# Reading a minibinder interface, change by change

The target is a plasmid stabilization system protein from Gammaproteobacteria: MRFEYSFAFRDQLHDRFYYLARHIGQIATQELLDSFIAGFEGRVNGHPESTPLCIEAADLGFTTYHDYVDPKLQLRAIYRFSESEGIVYPLLFLSTKQSIRQALIQYCLRQ

The starting minibinder has 85 residues: MSIKEKILRAKDGTKYPAWLVLVSMPVYIAFDPDATKEEKLEAAENLIKALDKLKGEEEEEAEEDMKELREMAEEIIEEIEEEEQ

In silico complex, binder last:
């Protein structure tokens, strides 16, 4: 199964990287975020619809988005799956403390 | 276009494979003109380490891009070490 990450996802990952690197250094930060990505892809690979639908996305008319949460790291990925392409499209990378609705609105306004 | 230029000039709407997402942050720091020498050295080391973990796990075209990035990271380290002499 293929993954194609959005620019917004990468940009949000970079913001988190900068924040964490000031506290634990670049290498430890890389390892932490790599672990999140590995856990995310491991959960979604083969079972892309096993996570809850993203209610906030559905409220905005985007009914196929799912919400993956890593509760240990308190990080999340908002993504969709294209069955016809066999591709997962991770859209947003957020902490569990961030508003998903506000992040989706900001994403839409930048498009 | 070189892999460095692809990473640094990416725009909204660009889609990334997982390996590129994972290495993009050390690339941004290593080539940031405002980063300190210490920050650049740490980023270049991090980039080499990340690329070594990925070696042999991707398609041939991606492997060539990763080799190019590794060489650039080594050049950054050498350049900084020469300035300290």
């Amino acid at each position: 199964m293929r993954f194609e990450y959005s620019f917004a996802f990468r940009d949000q990952l970079h913001d988190r990287f900068y924040y964490l690197a000031r506290h634990i250094g670049q290498i430890a930060t890389q390892e932490l975020l790599d672990s999140f990505i590995a856990g995310f892809e491991g959960r979604v690979n083969g079972h892309p619809e096993s996570t809850p639908l993203c209610i906030e996305a559905a409220d905005l008319g985007f009914t196929t988005y799912h919400d993956y949460v890593d509760p240990k790291l308190q990080l999340r990925a908002i993504y969709r799956f294209s069955e016809s392409e066999g591709i997962v499209y991770p859209l947003l990378f957020l902490s569990t403390k961030q508003s998903i609705r506000q992040a989706l609105i900001q994403y839409c306004l930048r498009q | 276009m070189s892999i460095k230029e692809k990473i640094l000039r990416a725009k909204d709407g660009t889609k990334y494979p997982a390996w590129l997402v994972l290495v993009s942050m050390p690339v941004y720091i290593a080539f940031d003109p405002d980063a300190t020498k210490e920050e650049k050295l740490e980023a270049a080391e991090n980039l080499i380490k990340a690329l070594d973990k990925l070696k042999g796990e991707e398609e041939e075209e991606a492997e060539e891009d990763m080799k190019e990035l590794r060489e650039m990271a080594e050049e950054i380290i050498e350049e900084i070490e020469e300035e300290e002499q």

The site spans target strand residues F3 to S6 and Y89, a helical stretch from F7 to Y18, and another from Q26 to E41. All structures and effects on binding here are computed, not measured. Each step changes the incumbent, the best binder so far. Changed residues always belong to the binder, and their contact partners to the target.

## Step 1: Y28H/E83A

Y28, in binder helix 2, hydrogen-bonds to target R10 and rests against R10 and H14. E83, in helix 4, has no lasting contact. What do a smaller ring and an alanine do?

Prediction: The pair is expected to help and is kept. H28 retains only H14, and binder Y16 also loses its hydrogen bond to R10. The contacts do not explain the gain.

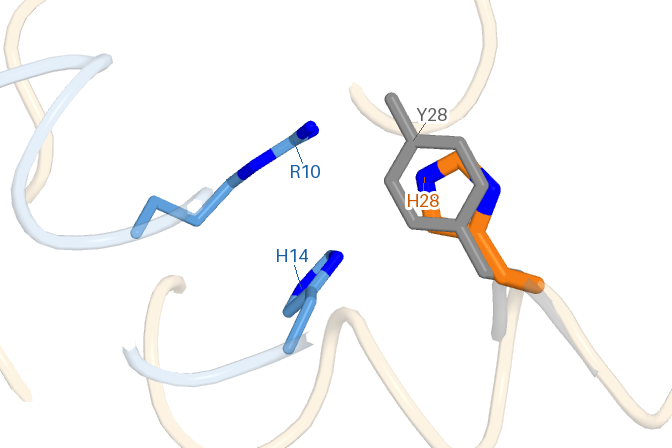
Y28H beside target R10 and H14, with the old side chain gray, the new one orange and target residues blue. Here and below, any dashes link polar atoms that lie close in one sampled model; the text goes by what most predictions agree on, which may be fewer bonds.

## Step 2: Y16M/D32N

Loop residue Y16 pairs its backbone with target Y5 and lies against Y5, S6, F7 and R10. D32, in another loop, lacks a steady partner. How do methionine and asparagine compare?

Prediction: The variant outperforms in silico and becomes the incumbent. M16 keeps the backbone bond and R10 contact, and binder S24 now meets R10 too. The aromatic ring appears dispensable, though either change could supply the gain.

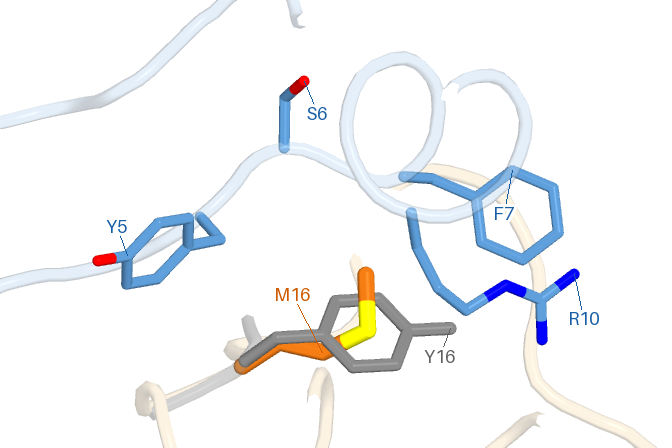
Y16M with target Y5, S6, F7 and R10.

## Step 3: K11E

Loop residue K11 only grazes target F7. Does reversing its charge matter?

Prediction: Computed binding is about the same, so the incumbent stays. E11 still grazes F7, suggesting a peripheral position, although binder A10, D12 and H28 lose contacts.

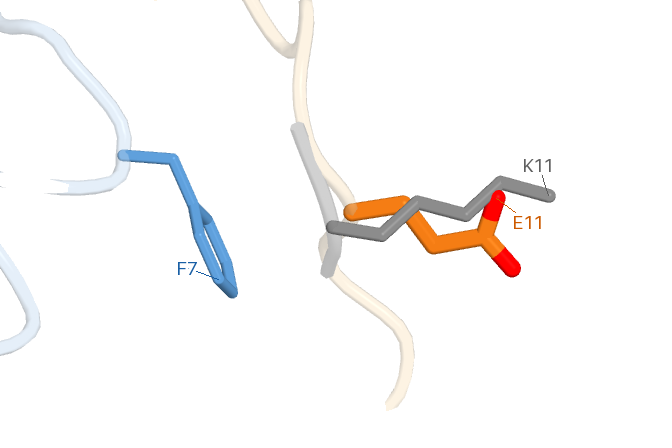
K11E near target F7.

## Step 4: P17K/A18V/M25F/E42N

Loop residue P17 brushes target F3 and Y5. In helix 2, A18 meets Y5, and M25 meets H14 and F17. E42, in helix 3, hydrogen-bonds to the backbone of Q26 and I27. What if all four change?

Prediction: The set is expected to hurt badly and is dropped. The binder cannot be placed reliably, so no single change can be blamed.

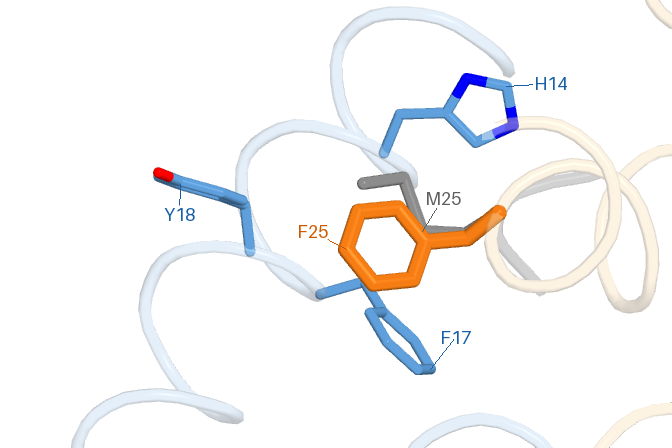
M25F with target H14, F17 and Y18.

## Step 5: D12K/M25I

Loop residue D12 touches target F7 and forms a salt bridge with R110, while M25 lies against H14 and F17. What follows from a charge reversal and a branched side chain?

Prediction: Affinity is expected to fall sharply, and neither change is kept. K12 bonds to the R110 backbone, I25 adds L13, and binder S24 loses R10. Either the missing salt bridge or the branching could be responsible.

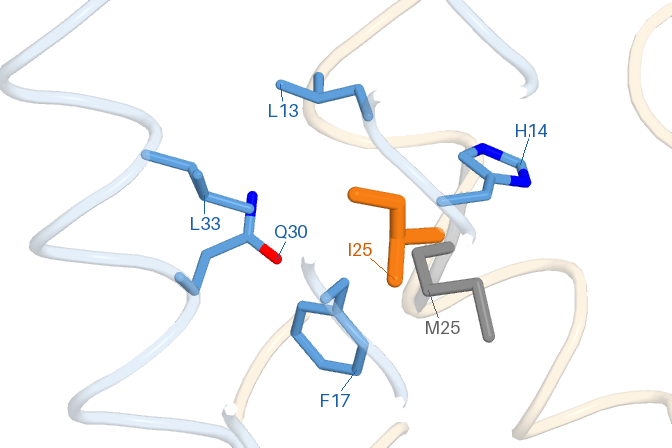
M25I among target L13, H14, F17, Q30 and L33.

## Step 6: K15R/M25L

Loop residue K15 skims target E4, and M25 sits on H14 and F17. How do two conservative replacements fare?

Prediction: They are computed to be strongly unfavorable and are discarded. R15 reaches E4 and Y89 and L25 adds Y18, but binder I29 and A43 lose their hold on target Q26. Leucine's shape may shift how the helices sit.

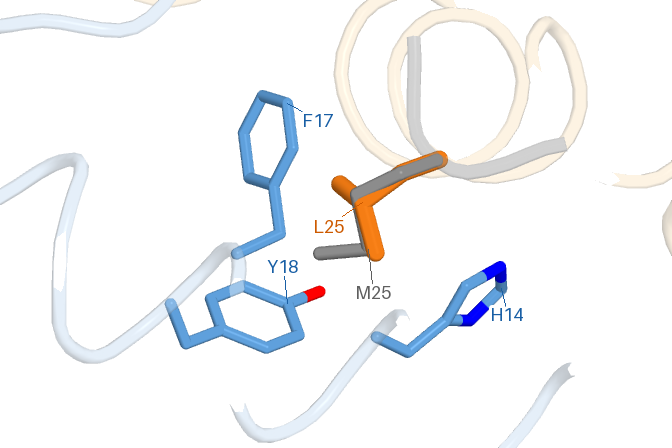
M25L against target H14, F17 and Y18.

## Step 7: A10D/K11Y/M25F/E42K

Loop residue A10 rests on target F7, which K11 grazes. M25 contacts H14 and F17, and E42 bonds to the Q26 and I27 backbone. What do new charges and rings bring?

Prediction: This variant underperforms severely in silico and is set aside. Its placement is too uncertain for contacts to explain why. As in step 4, M25F accompanies the loss of E42.

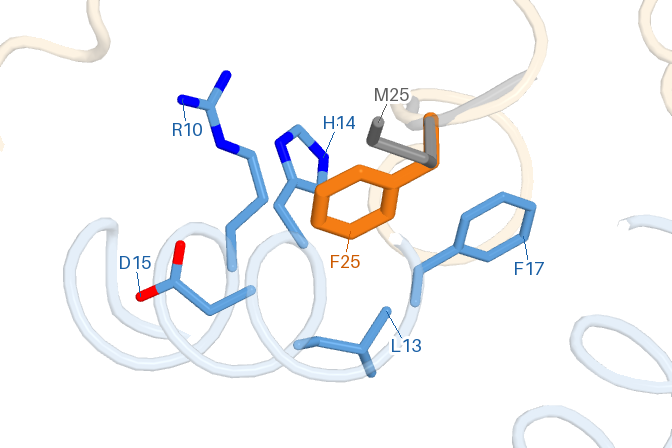
M25F laid onto the earlier design's pose, near target R10, L13, H14, D15 and F17.

## Step 8: D12L/P17V

D12 engages target F7 and R110, and P17 lightly touches F3 and Y5. What happens with a more hydrophobic loop?

Prediction: The pair is predicted to diminish binding greatly, and the incumbent stands. No dependable complex emerges. Proline restricts the backbone, so P17 may shape the loop, but its replacement is never tested alone.

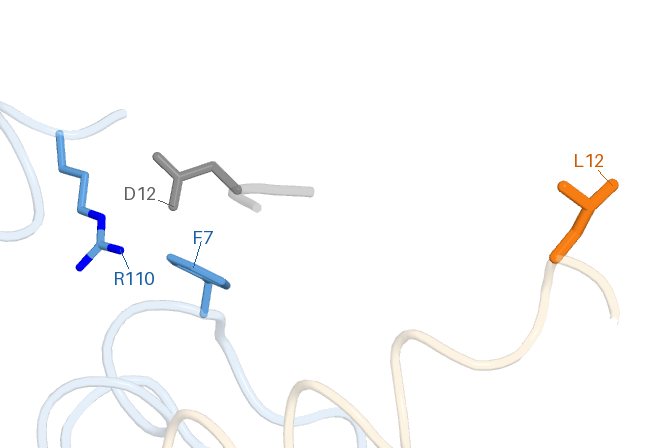
D12L laid onto the earlier design's pose, beside target F7 and R110.

## Step 9: D12P/T14E/K15I/E82K

D12 contacts target F7 and R110, while loop neighbors T14 and K15 skim Y5 and E4, respectively. E82, in helix 4, has no steady partner. How does this combination do?

Prediction: It is expected to enhance affinity, and all four changes carry forward. P12 keeps F7 without the salt bridge, E14 pairs backbones with F7, and I15 lies against E4 and Y5. The loop may fit the target strand better, and the salt bridge appears unnecessary here.

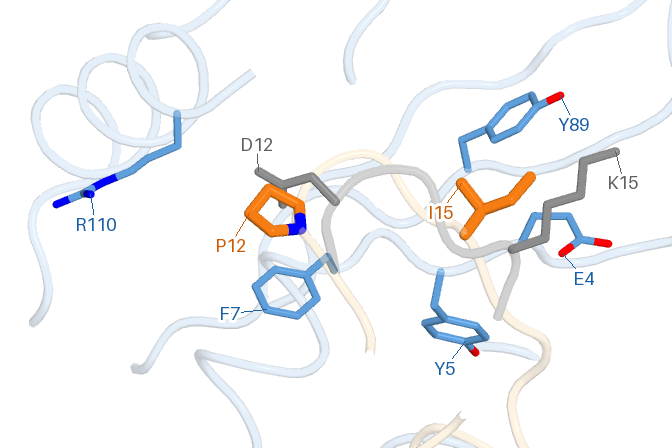
K15I and D12P with target E4, Y5, F7, Y89 and R110.

## Step 10: M25I

M25 now nestles against target H14, F17 and Y18. What does isoleucine do alone?

Prediction: This change is expected to reduce affinity steeply, so methionine stays. I25 contacts L13, H14 and F17. Binder I7 gains a backbone bond to R10, but binder V21, P26 and K53 lose target L13, Q30 and D34, respectively. The site probably suits a flexible, unbranched chain, consistent with the leucine and phenylalanine variants.

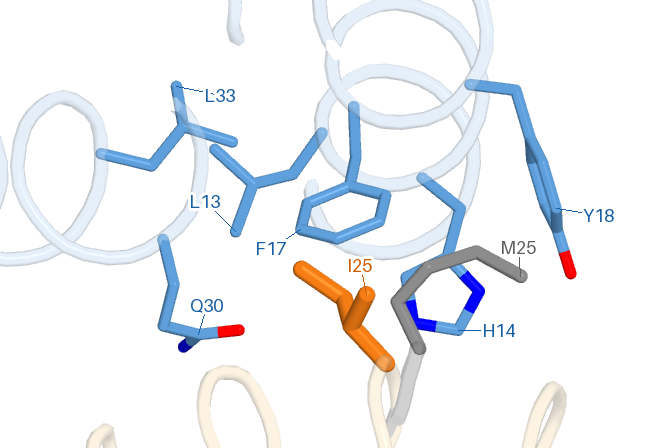
M25I amid target L13, H14, F17, Y18, Q30 and L33.

## Step 11: E39Q

E39, in helix 3, hydrogen-bonds through its backbone to target Q26. What does removing its charge do?

Prediction: Modelled binding hardly moves, and E39 is retained. Q39 makes the same bond, which needs no particular side chain.

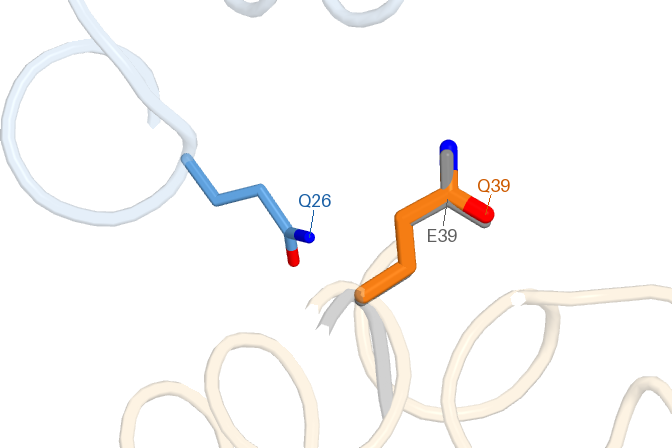
E39Q beside target Q26.

## Step 12: I7E/S24H

I7, in helix 1, brushes target R10. S24, in helix 2, touches R10 and hydrogen-bonds to H14. How are an acid and an imidazole received?

Prediction: The pair is computed to be highly unfavorable and is rejected. No reliable arrangement is found. Histidine might crowd R10 and H14, or losing isoleucine might disturb the binder's fold.

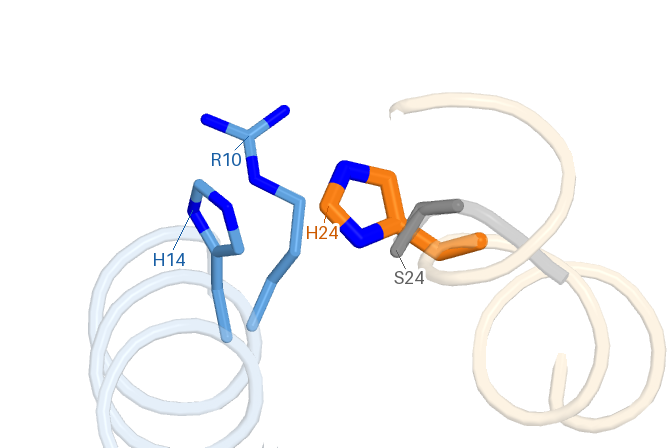
S24H with target R10 and H14.

## Step 13: P26E/E42I

P26, in helix 2, leans on target Q30, and E42 bonds to the Q26 backbone. What if one position gains a carboxylate and the other loses it?

Prediction: These changes are expected to hurt greatly and are dropped. The binder's position becomes uncertain, as in every variant so far that lacks E42. Isoleucine cannot make its side-chain hydrogen bond, though P26E may also contribute.

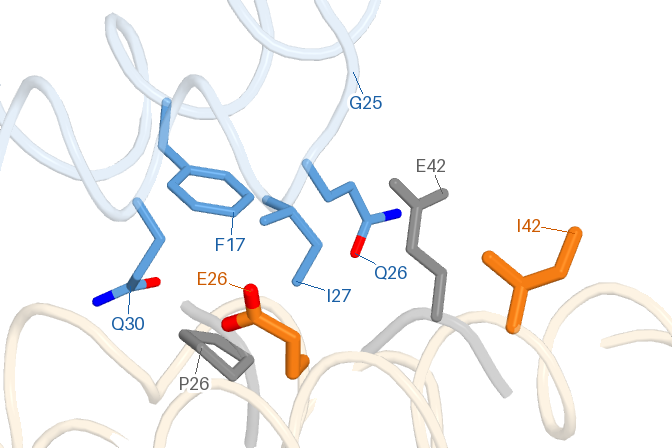
E42I and P26E near target F17, G25, Q26, I27 and Q30.

## Step 14: P12S/K53P

P12 rests on target F7, and K53, in helix 3, forms a salt bridge with D34. What comes of trading a loop proline for a helical one?

Prediction: The design underperforms by a wide margin in silico and is not kept. S12 only skims F7 and R110, P53 has no steady partner, and binder H28 loses H14. Proline may distort the helix while serine loosens the loop.

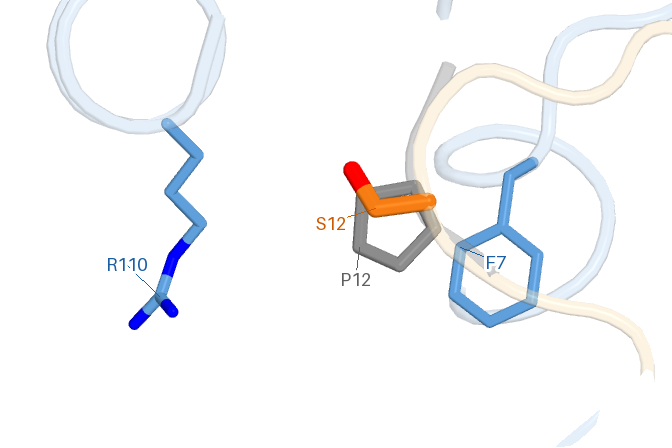
P12S beside target F7 and R110.

## Step 15: A50V

A50, in helix 3, just reaches target Q30. What do two extra methyl groups do?

Prediction: Valine is predicted to boost binding and joins the incumbent. It settles against Q30, plausibly filling spare room. The gain comes despite binder V21, P26 and K53 losing their contacts with L13, Q30 and D34.

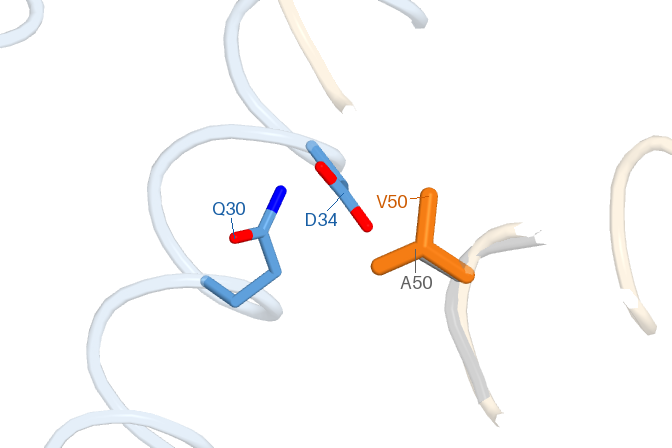
A50V with target Q30 and D34.

## Step 16: A10N/M16V

A10 touches target F7, while M16 pairs backbones with Y5 and lies along R10. How do an amide and a shorter, branched chain compare?

Prediction: A large loss of affinity is expected, so the incumbent remains. N10 keeps F7, and V16 keeps the backbone bond but loses R10. Reach may matter, since tyrosine and methionine both meet R10, although A10N could share the cost.

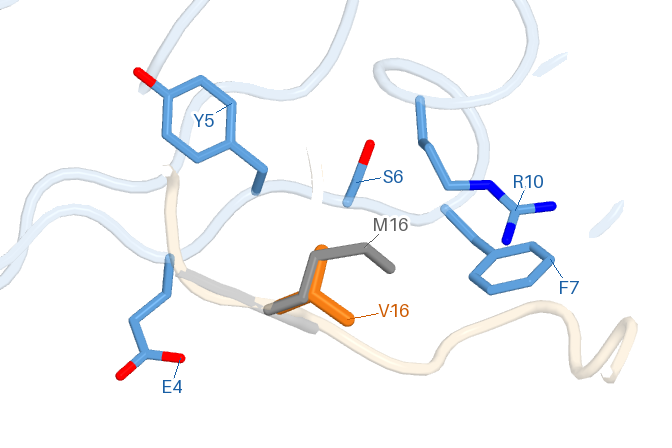
M16V alongside target E4, Y5, S6, F7 and R10.

## Step 17: K11L/I15R

K11 grazes target F7, and I15 covers E4 and Y5. What if the positive charge moves along the loop?

Prediction: The variant is about level in silico and is not adopted. L11 still grazes F7, and R15 adds Y89. This tolerance of arginine suggests that M25L is the costlier change in step 6.

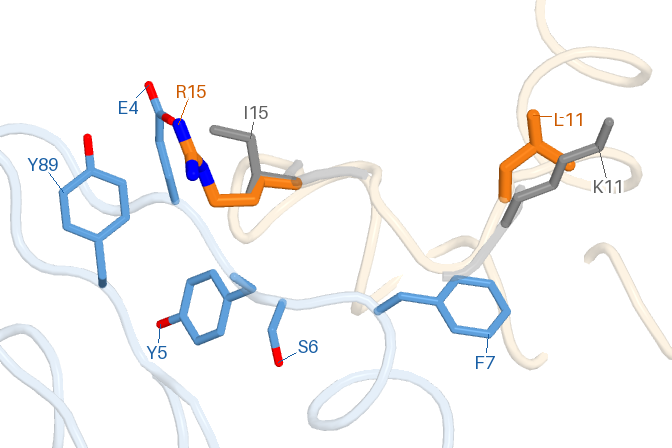
I15R and K11L with target E4, Y5, S6, F7 and Y89.

## Step 18: L22F/E39K/E42D/A43S

L22, in helix 2, contacts target D34 and I37 and bonds through its backbone to Q30. E39, E42 and A43, in helix 3, all hydrogen-bond to Q26. How does this group respond?

Prediction: The set is computed to be unfavorable and is left out. F22 and K39 preserve their contacts, but D42 and S43 merely brush Q26. Aspartate may be too short to replace glutamate.

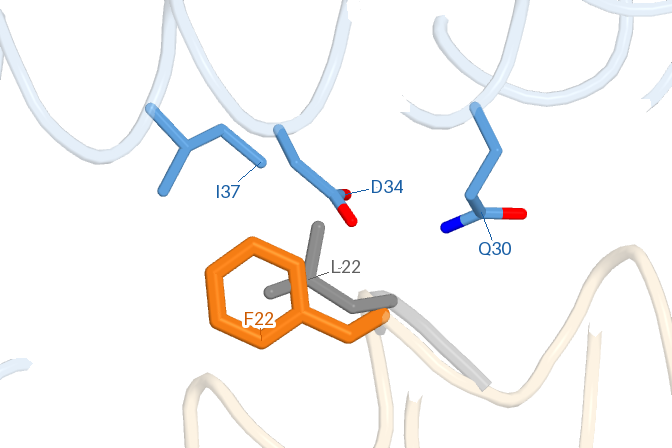
L22F against target Q30, D34 and I37.

## The resulting design

The best design carries D12P/T14E/K15I/Y16M/Y28H/D32N/A50V/E82K/E83A and far outperforms the start in silico, with a confidently predicted interface: MSIKEKILRAKPGEIMPAWLVLVSMPVHIAFNPDATKEEKLEAAENLIKVLDKLKGEEEEEAEEDMKELREMAEEIIEEIEKAEQ

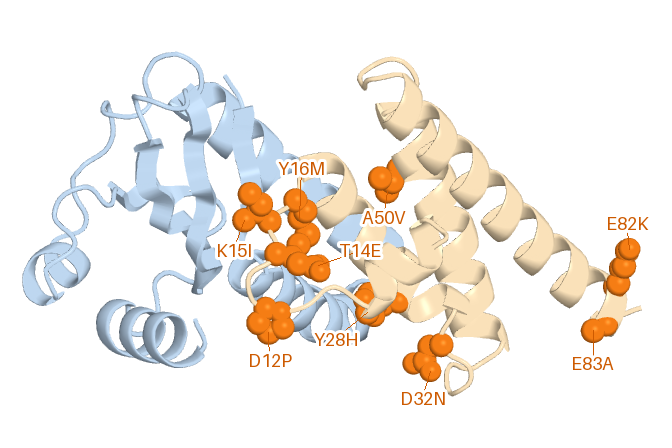
The final complex, with the target pale blue, the binder pale orange and changed side chains as orange spheres.

## What this target wants

The predictions favor a binder loop whose backbone at positions 14 and 16 pairs with target F7 and Y5. Nonpolar A10, P12 and I15 line this contact, and a long side chain at 16 reaches target R10. Binder positions 11, 15 and 39 appear tolerant of charge changes.

In helix 2, they favor methionine at 25 against target L13, H14 and F17, a small hydrogen-bonding serine at 24, and leucine at 22 beside target I37. In helix 3, they favor glutamate at 42 for the target's Q26 backbone, and valine at 50 joining binder N46 against target Q30.

The clearest change to avoid is M25I. Other replacements at 25 or 42, a bulky residue at 24, valine at 16, loss of P17 and proline at 53 also accompany poorer predicted binding, but only in combinations, so their individual costs remain uncertain.